# Reshaping a minibinder against Cmr5

The binder covers a largely helical surface of Cmr5, a bacterial CRISPR type III-B/RAMP module-associated protein. A phenylalanine and a tryptophan sit side by side there, with charged residues and loops around them.

Target sequence: MKNIDLACAECGNKLAEIEGLEASLVNETLAVLLEQGLYSMFLFLESRGSIRKDPAKKMGQNIFSFLKDQISDIGTEDNALNSIRKNFQNDPAKLFWGKDITEKALVYARYHIRAKVKDKKNELESP

Starting binder, 88 residues: SKFKRLLKELYSISDVDEFLKVAEKALKEKKTMLDLYYVIVALYEFAAKNPDKADEVYDFAEKQGLLYYFYAYAEFAEKNGYKVSAAR

This is the structural model for those sequences.
């Protein structure tokens, strides 16, 4: 059985590698997920404009790929919104589990982003 | 699989004692956290559909060490409008 905590951490690290992704977007995404659910989170990411559009789109793509890896019956849709409407609509366990592991991945992403900021700060302050 | 058959059976049982016996078997047969969450959902839906027996379901969840998950799902279900599945 795969260690789900490690898988969430790996997803978080991949998210933190996204160019231009800042902790603020991760925090907003996490807030939408927790208050409004998985479908709303993906819609939120799809609706970002201006400088956030690219990081938000890549974040959504990576999270959806992660969910496909962890949930065997997610369907074959390429689009997260379509997949959730079609395959999660009548499956509260998948929605709850998907929300839970996405939350963990986002928390890990926040830690990784903060660690990158710390490393950058240390490089600038080091001799 | 044996877990999936047990899970399906849970949705056809109306007697709380029989329901909880099958739920205990399903918990023993689970292999993943998602399997656990399927059992949590079944417990919640049974309690919601049968409020006069809800205390027995709560006691079962507590004895199995699942009370945190049960209440976490209850909160999730309320936010998303899941109380009782008419199709299940």
């Amino acid at each position: 059985m795969k260690n789900i905590d490690l898988a969430c951490a790996e997803c978080g690290n991949k998210l933190a590698e996204i160019e231009g992704l800042e902790a603020s977007l991760v925090n907003e995404t996490l807030a939408v997920l927790l208050e409004q659910g998985l479908y709303s989170m993906f819609l939120f990411l799809e609706s970002r404009g201006s400088i956030r559009k690219d990081p938000a789109k890549k974040m959504g793509q990576n999270i959806f790929s992660f969910l496909k890896d962890q949930i065997s019956d997610i369907g074959t849709e390429d689009n997260a919104l379509n997949s959730i409407r079609k395959n999660f609509q009548n499956d509260p366990a998948k929605l709850f589990w998907g929300k839970d592991i996405t939350e963990k991945a986002l928390v890990y992403a926040r830690y990784h982003i903060r660690a990158k900021v710390k490393d950058k700060k240390n490089e600038l302050e080091s001799p | 699989s044996k877990f999936k058959r047990l899970l399906k059976e849970l949705y056809s049982i109306s007697d709380v004692d029989e329901f909880l016996k099958v739920a205990e078997k399903a918990l023993k047969e689970k292999k993943t956290m998602l399997d656990l969450y399927y059992v949590i959902v079944a417990l919640y839906e049974f309690a919601a559909k049968n409020p006069d027996k809800a205390d027995e379901v709560y006691d079962f969840a507590e004895k199995q060490g699942l009370l945190y998950y049960f209440y976490a799902y209850a909160e999730f279900a309320e936010k998303n409008g899941y109380k009782v599945s008419a199709a299940r």

All structures and binding outcomes here are predictions, with no experimental measurements behind them. Each variant is compared with its parent, the best design up to that point.

## M33N/Y37V

In binder helix 3, M33 rests on target W97, while Y37 lies against target F96 and W97 and hydrogen-bonds to D100. After these changes, the modelled interface is much more stable, and this variant becomes the parent.

N33 touches target M1 and W97, and V37 fits against A93, F96 and W97. Binder Y69 now reaches target W97 and K104, and binder A72 meets F96. The smaller side chains may let helix 5 settle closer, though their contributions cannot be separated.

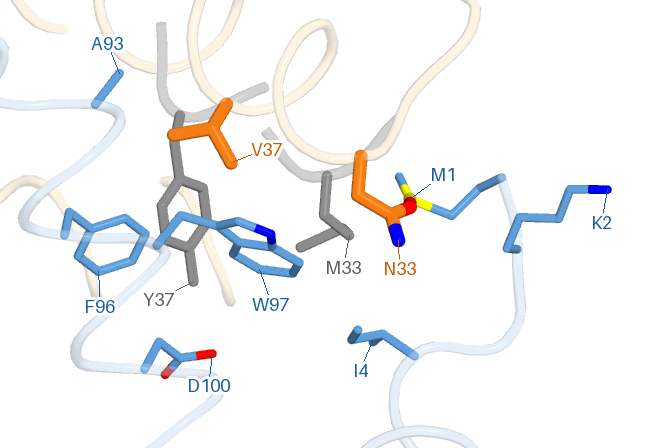
M33N/Y37V, with old side chains gray, new ones orange and target residues, including M1, F96 and W97, blue. Only one of the repeated predictions is pictured each time, with dashes for its possible hydrogen bonds; some don't hold up in repeat predictions, and the text doesn't count them.

## N33E/Y69I/F76L

N33 touches target M1 and W97. In helix 5, Y69 contacts target W97 and hydrogen-bonds to K104, while F76 covers L95, F96 and K99. The variant is predicted to bind far less strongly than the parent.

E33 adds target I4, but I69 touches only F96 and L76 loses L95. Binder K79 also loses its hydrogen bond to the backbone of target L34. Removing both rings probably thins the packing.

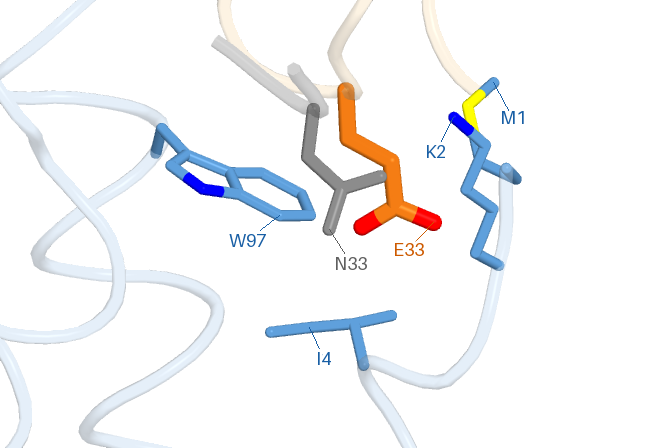
N33E beside target M1, K2, I4 and W97.

## V41P/F76S

V41, in helix 3, sits on target A93, and F76 on L95, F96 and K99. The prediction: a much worse binder.

No reliable pose emerges, so contacts cannot explain the result. Proline could disrupt the helix, and serine offers little hydrophobic surface.

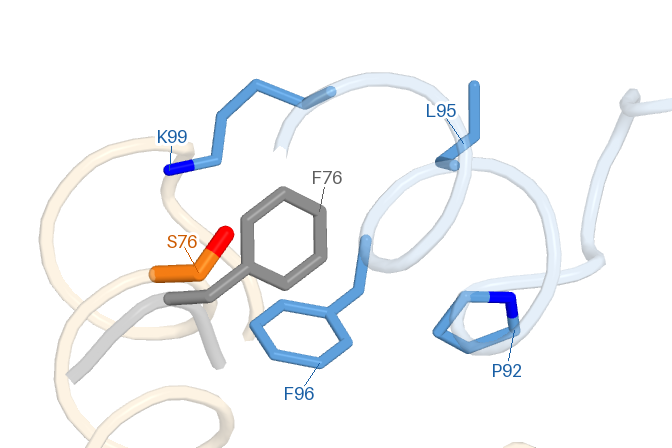
F76S, laid onto the parent's pose, with target P92, L95, F96 and K99.

## L34F/Y38Q/A72K

In helix 3, binder L34 contacts target A93, K94 and W97, while Y38 touches A93 and hydrogen-bonds to D91. A72, in helix 5, meets target F96. In this model, the changes leave the binder better at binding, and all three pass into the new parent.

F34 keeps leucine's partners and extends to target I71 and S72, while Q38 gives up D91. K72 stays on target F96 and forms a salt bridge with D100, albeit near the positive K104. Binder K4 pairs with target D73. Wider packing and new charge pairs plausibly outweigh the lost hydrogen bond.

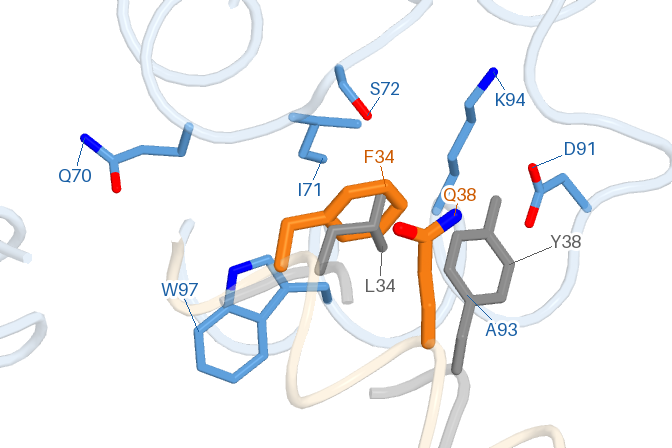
L34F/Y38Q with target I71, S72, D91, A93, K94 and W97.

## K4E/E9R/K30A

K4, in helix 1, pairs with target D73, E9 has no steady partner, and loop residue K30 touches target M1. The computed interface is about as stable as before, so the parent stays.

E4 puts a like charge near target D73, and binder L36 contacts M1 as A30 lets go. The salt bridge apparently contributes little.

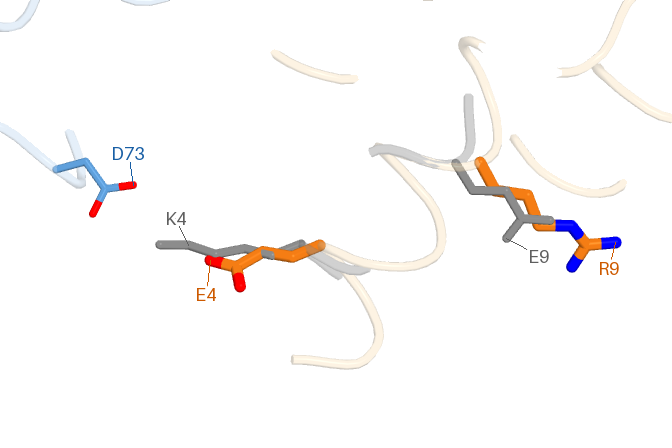
K4E/E9R, shown with target D73.

## N33Y/K72M/F76E

N33 touches target M1 and W97 and hydrogen-bonds to the K2 backbone. K72 contacts target F96 and D100, and F76 covers L95 and F96. Predicted binding is far weaker than the parent's.

Y33 gains target N3 and I4 but loses the backbone bond. M72 cannot pair with target D100, and E76 trades L95 for a salt bridge with K99. Binder Y69 also loses its bond to K104. The new contacts seemingly cannot repay these losses.

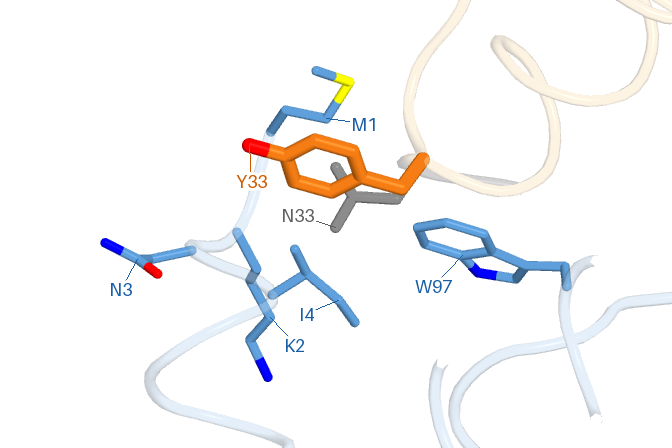
N33Y among target M1, K2, N3, I4 and W97.

## K31P/E45D

Loop residue K31 grazes target M1, and E45, in helix 3, grazes P92. The computed result: essentially no change in binding, and neither change is kept.

Neither new residue holds a steady contact, although binder N33, L36 and Y69 add contacts at the target's N-terminus. Both positions look peripheral.

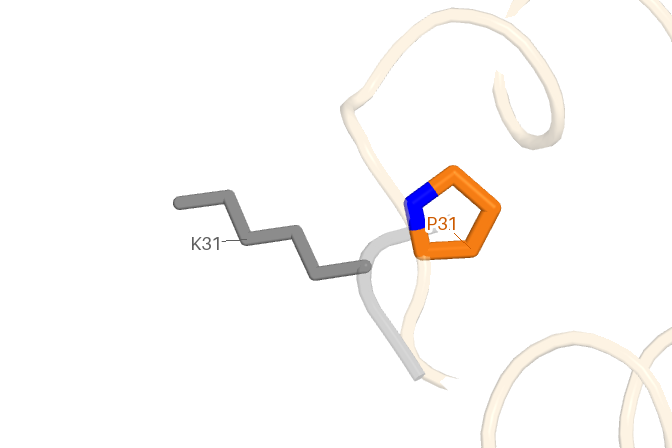
K31P, with no target residue near enough to draw.

## F34L/K72R/F76S

F34 spans target I71, S72, A93, K94 and W97. K72 pairs with target D100, and F76 covers L95 and F96. In the model, this combination leaves the binder much worse at binding.

Binder L34 retains only target A93 and K94, S76 loses L95, and binder K4 parts from D73. R72 bridges to both target D100 and E103, suggesting that extra charge pairing cannot replace aromatic packing.

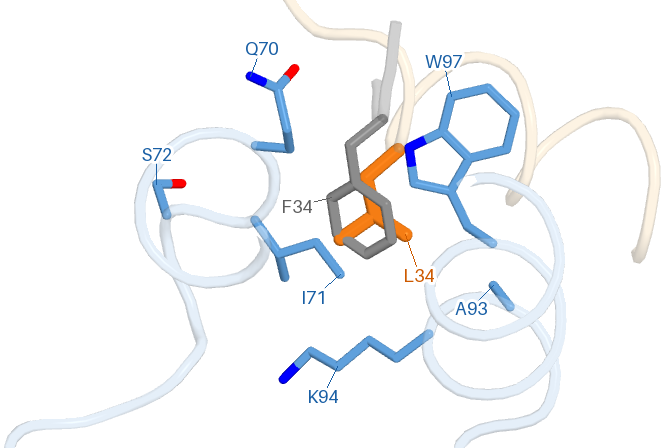
F34L with target I71, S72, A93, K94 and W97.

## T32W/F34V

Loop residue T32 brushes target M1, while F34 reaches from the target's I71 loop to its W97 helix. The predicted interface is much less stable afterward.

W32 finds target Q70 and S72, but V34 holds only K94 and W97, and binder N33 loses its backbone hydrogen bond. Valine is probably too short to fill the ring's place.

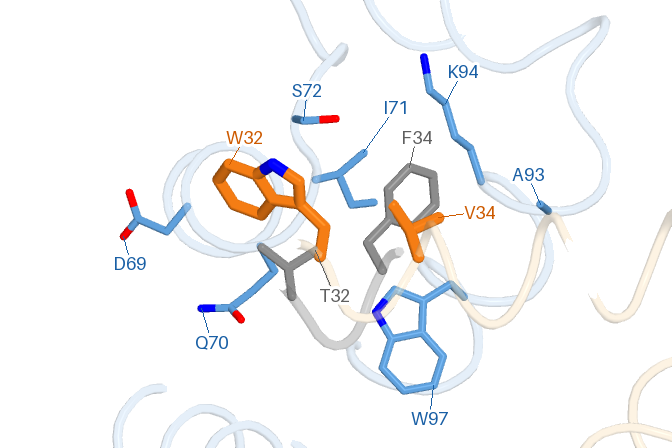
T32W/F34V with target Q70, I71, S72, K94 and W97.

## K4E/E45D/L66I

K4 pairs with target D73, E45 skims P92, and L66, in helix 5, has no steady target contact. The variant is expected to bind about as strongly as the parent, which is retained.

None of the new side chains steadily engages the target. Again the D73 salt bridge looks dispensable.

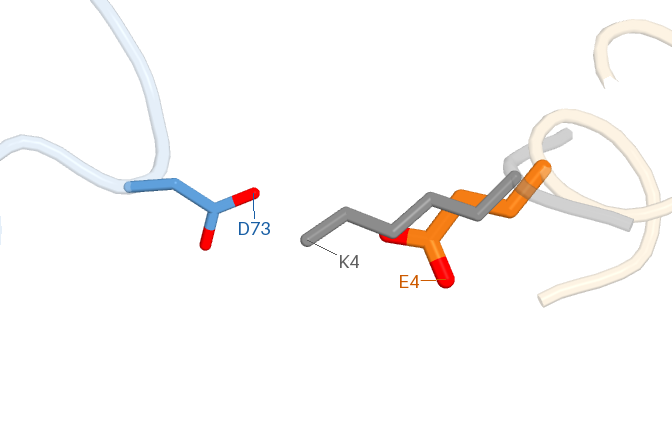
K4E and target D73.

## K21S/K63R

K21, in helix 2, and K63, in helix 4, make no lasting target contact. The prediction: binding about unchanged, so the parent stands.

Their replacements make none either, which likely explains the indifference.

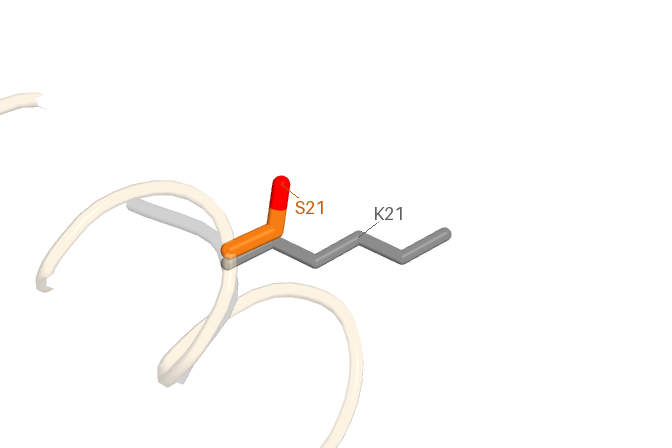
K21S, with no target residue within drawing range.

## V37A/E45I/K72H

V37 nestles against target A93, F96 and W97, E45 brushes P92, and K72 contacts F96 and D100. As modelled, the changes leave the binder far poorer at binding.

A37 keeps only target W97, and I45 has no steady partner. H72 stays on target F96 but offers D100 a hydrogen bond in place of a salt bridge. Looser central packing and weaker charge attraction may both contribute.

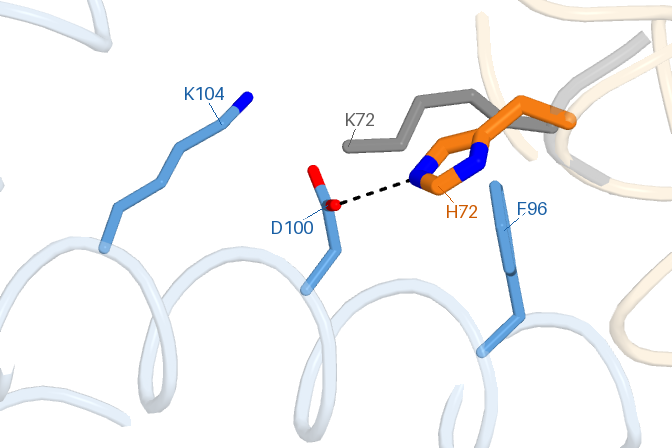
K72H beside target F96, D100 and K104.

## Q38S/Y82R

Q38 lightly touches target S72 and A93, and loop residue Y82 rests on P92. The modelled interface is roughly as stable as before, and the parent is kept.

S38 and R82 only graze target A93 and P92, respectively, and binder V37 loses A93. These particular contacts seem to matter little.

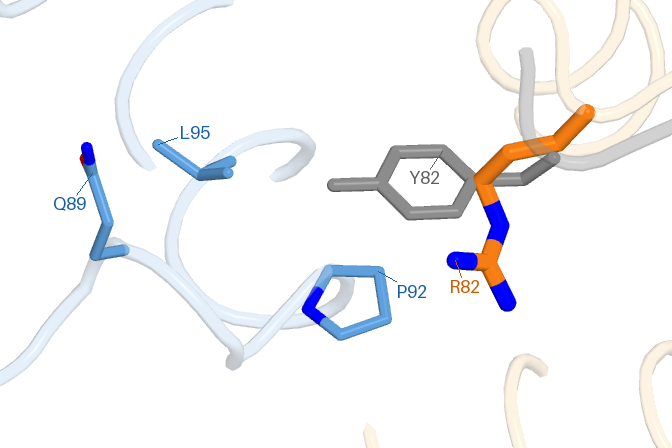
Y82R near target Q89, P92 and L95.

## K4T/F34Y/Y73D

K4 pairs with target D73, F34 lies between the target's I71 loop and W97 helix, and Y73, in helix 5, covers target P92 and F96. Computed binding is far weaker than for the parent.

T4 loses target D73, Y34 loses S72, and the binder's new aspartate loses P92. Since other changes at position 4 are tolerated, the likelier causes are the added hydroxyl at 34 and the charge placed against target F96.

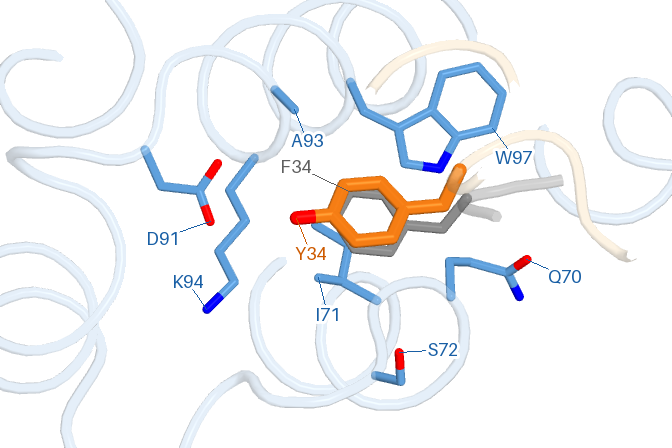
F34Y with target I71, S72, A93, K94 and W97.

## F34H/V41I

F34 contacts target I71, S72, A93, K94 and W97, and V41 touches A93. The expected result: a much worse binder.

I41 adds target P92, but H34 keeps just A93 and K94, and binder K4 and N33 lose their polar links. The smaller, more polar ring probably suits this site poorly, though isoleucine may share the blame.

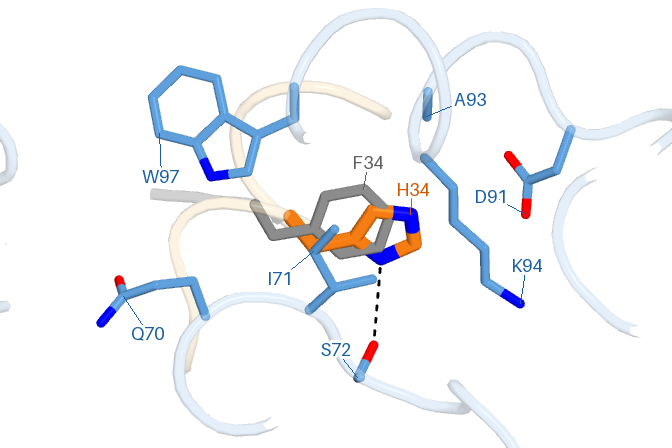
F34H with target I71, S72, A93, K94 and W97.

## V37F/Y69R

V37 and Y69 both lie against target F96 and W97, and Y69 hydrogen-bonds to K104. In this model, the pair leaves the binder far worse at binding.

The variant cannot be placed with confidence, so any explanation is conjecture. Phenylalanine may crowd position 37, as the original tyrosine perhaps does, and arginine may repel target K104.

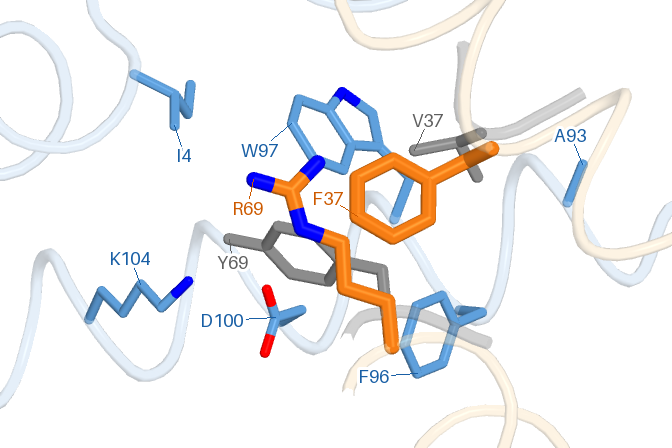
V37F/Y69R with target A93, F96, W97, D100 and K104.

## M33N/L34F/Y37V/Y38Q/A72K together

The best design carries M33N/Y37V and L34F/Y38Q/A72K. It is predicted to bind far better than the starting binder, with a confidently modelled interface.

Final sequence: SKFKRLLKELYSISDVDEFLKVAEKALKEKKTNFDLVQVIVALYEFAAKNPDKADEVYDFAEKQGLLYYFYKYAEFAEKNGYKVSAAR

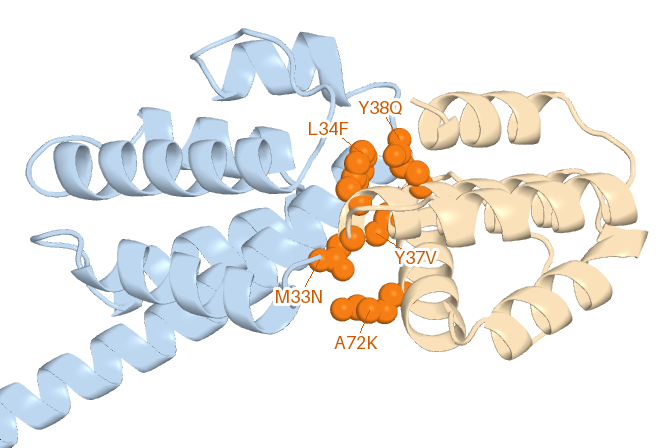
The final complex, with the target pale blue, the binder pale orange and the side chains that differ from the start as orange spheres.

Every variant combines changes, so preferences at single positions are inferences. The predictions favor hydrophobic cover over target A93, F96 and W97, supplied by binder helices 3 and 5. On helix 3, that means phenylalanine at 34 reaching the target's I71 loop, compact valines at 37 and 41, and asparagine at 33 beside the target's N-terminus. On helix 5, it means aromatic rings at 69, 73 and 76, with lysine at 72 facing target D100.

Binder positions 4, 9, 21, 30, 31, 38, 45, 63, 66 and 82 appear more forgiving. The predictions argue against smaller or more polar residues at 34, alanine or a bulky ring at 37, proline within helix 3, and giving up aromatic packing for extra salt bridges.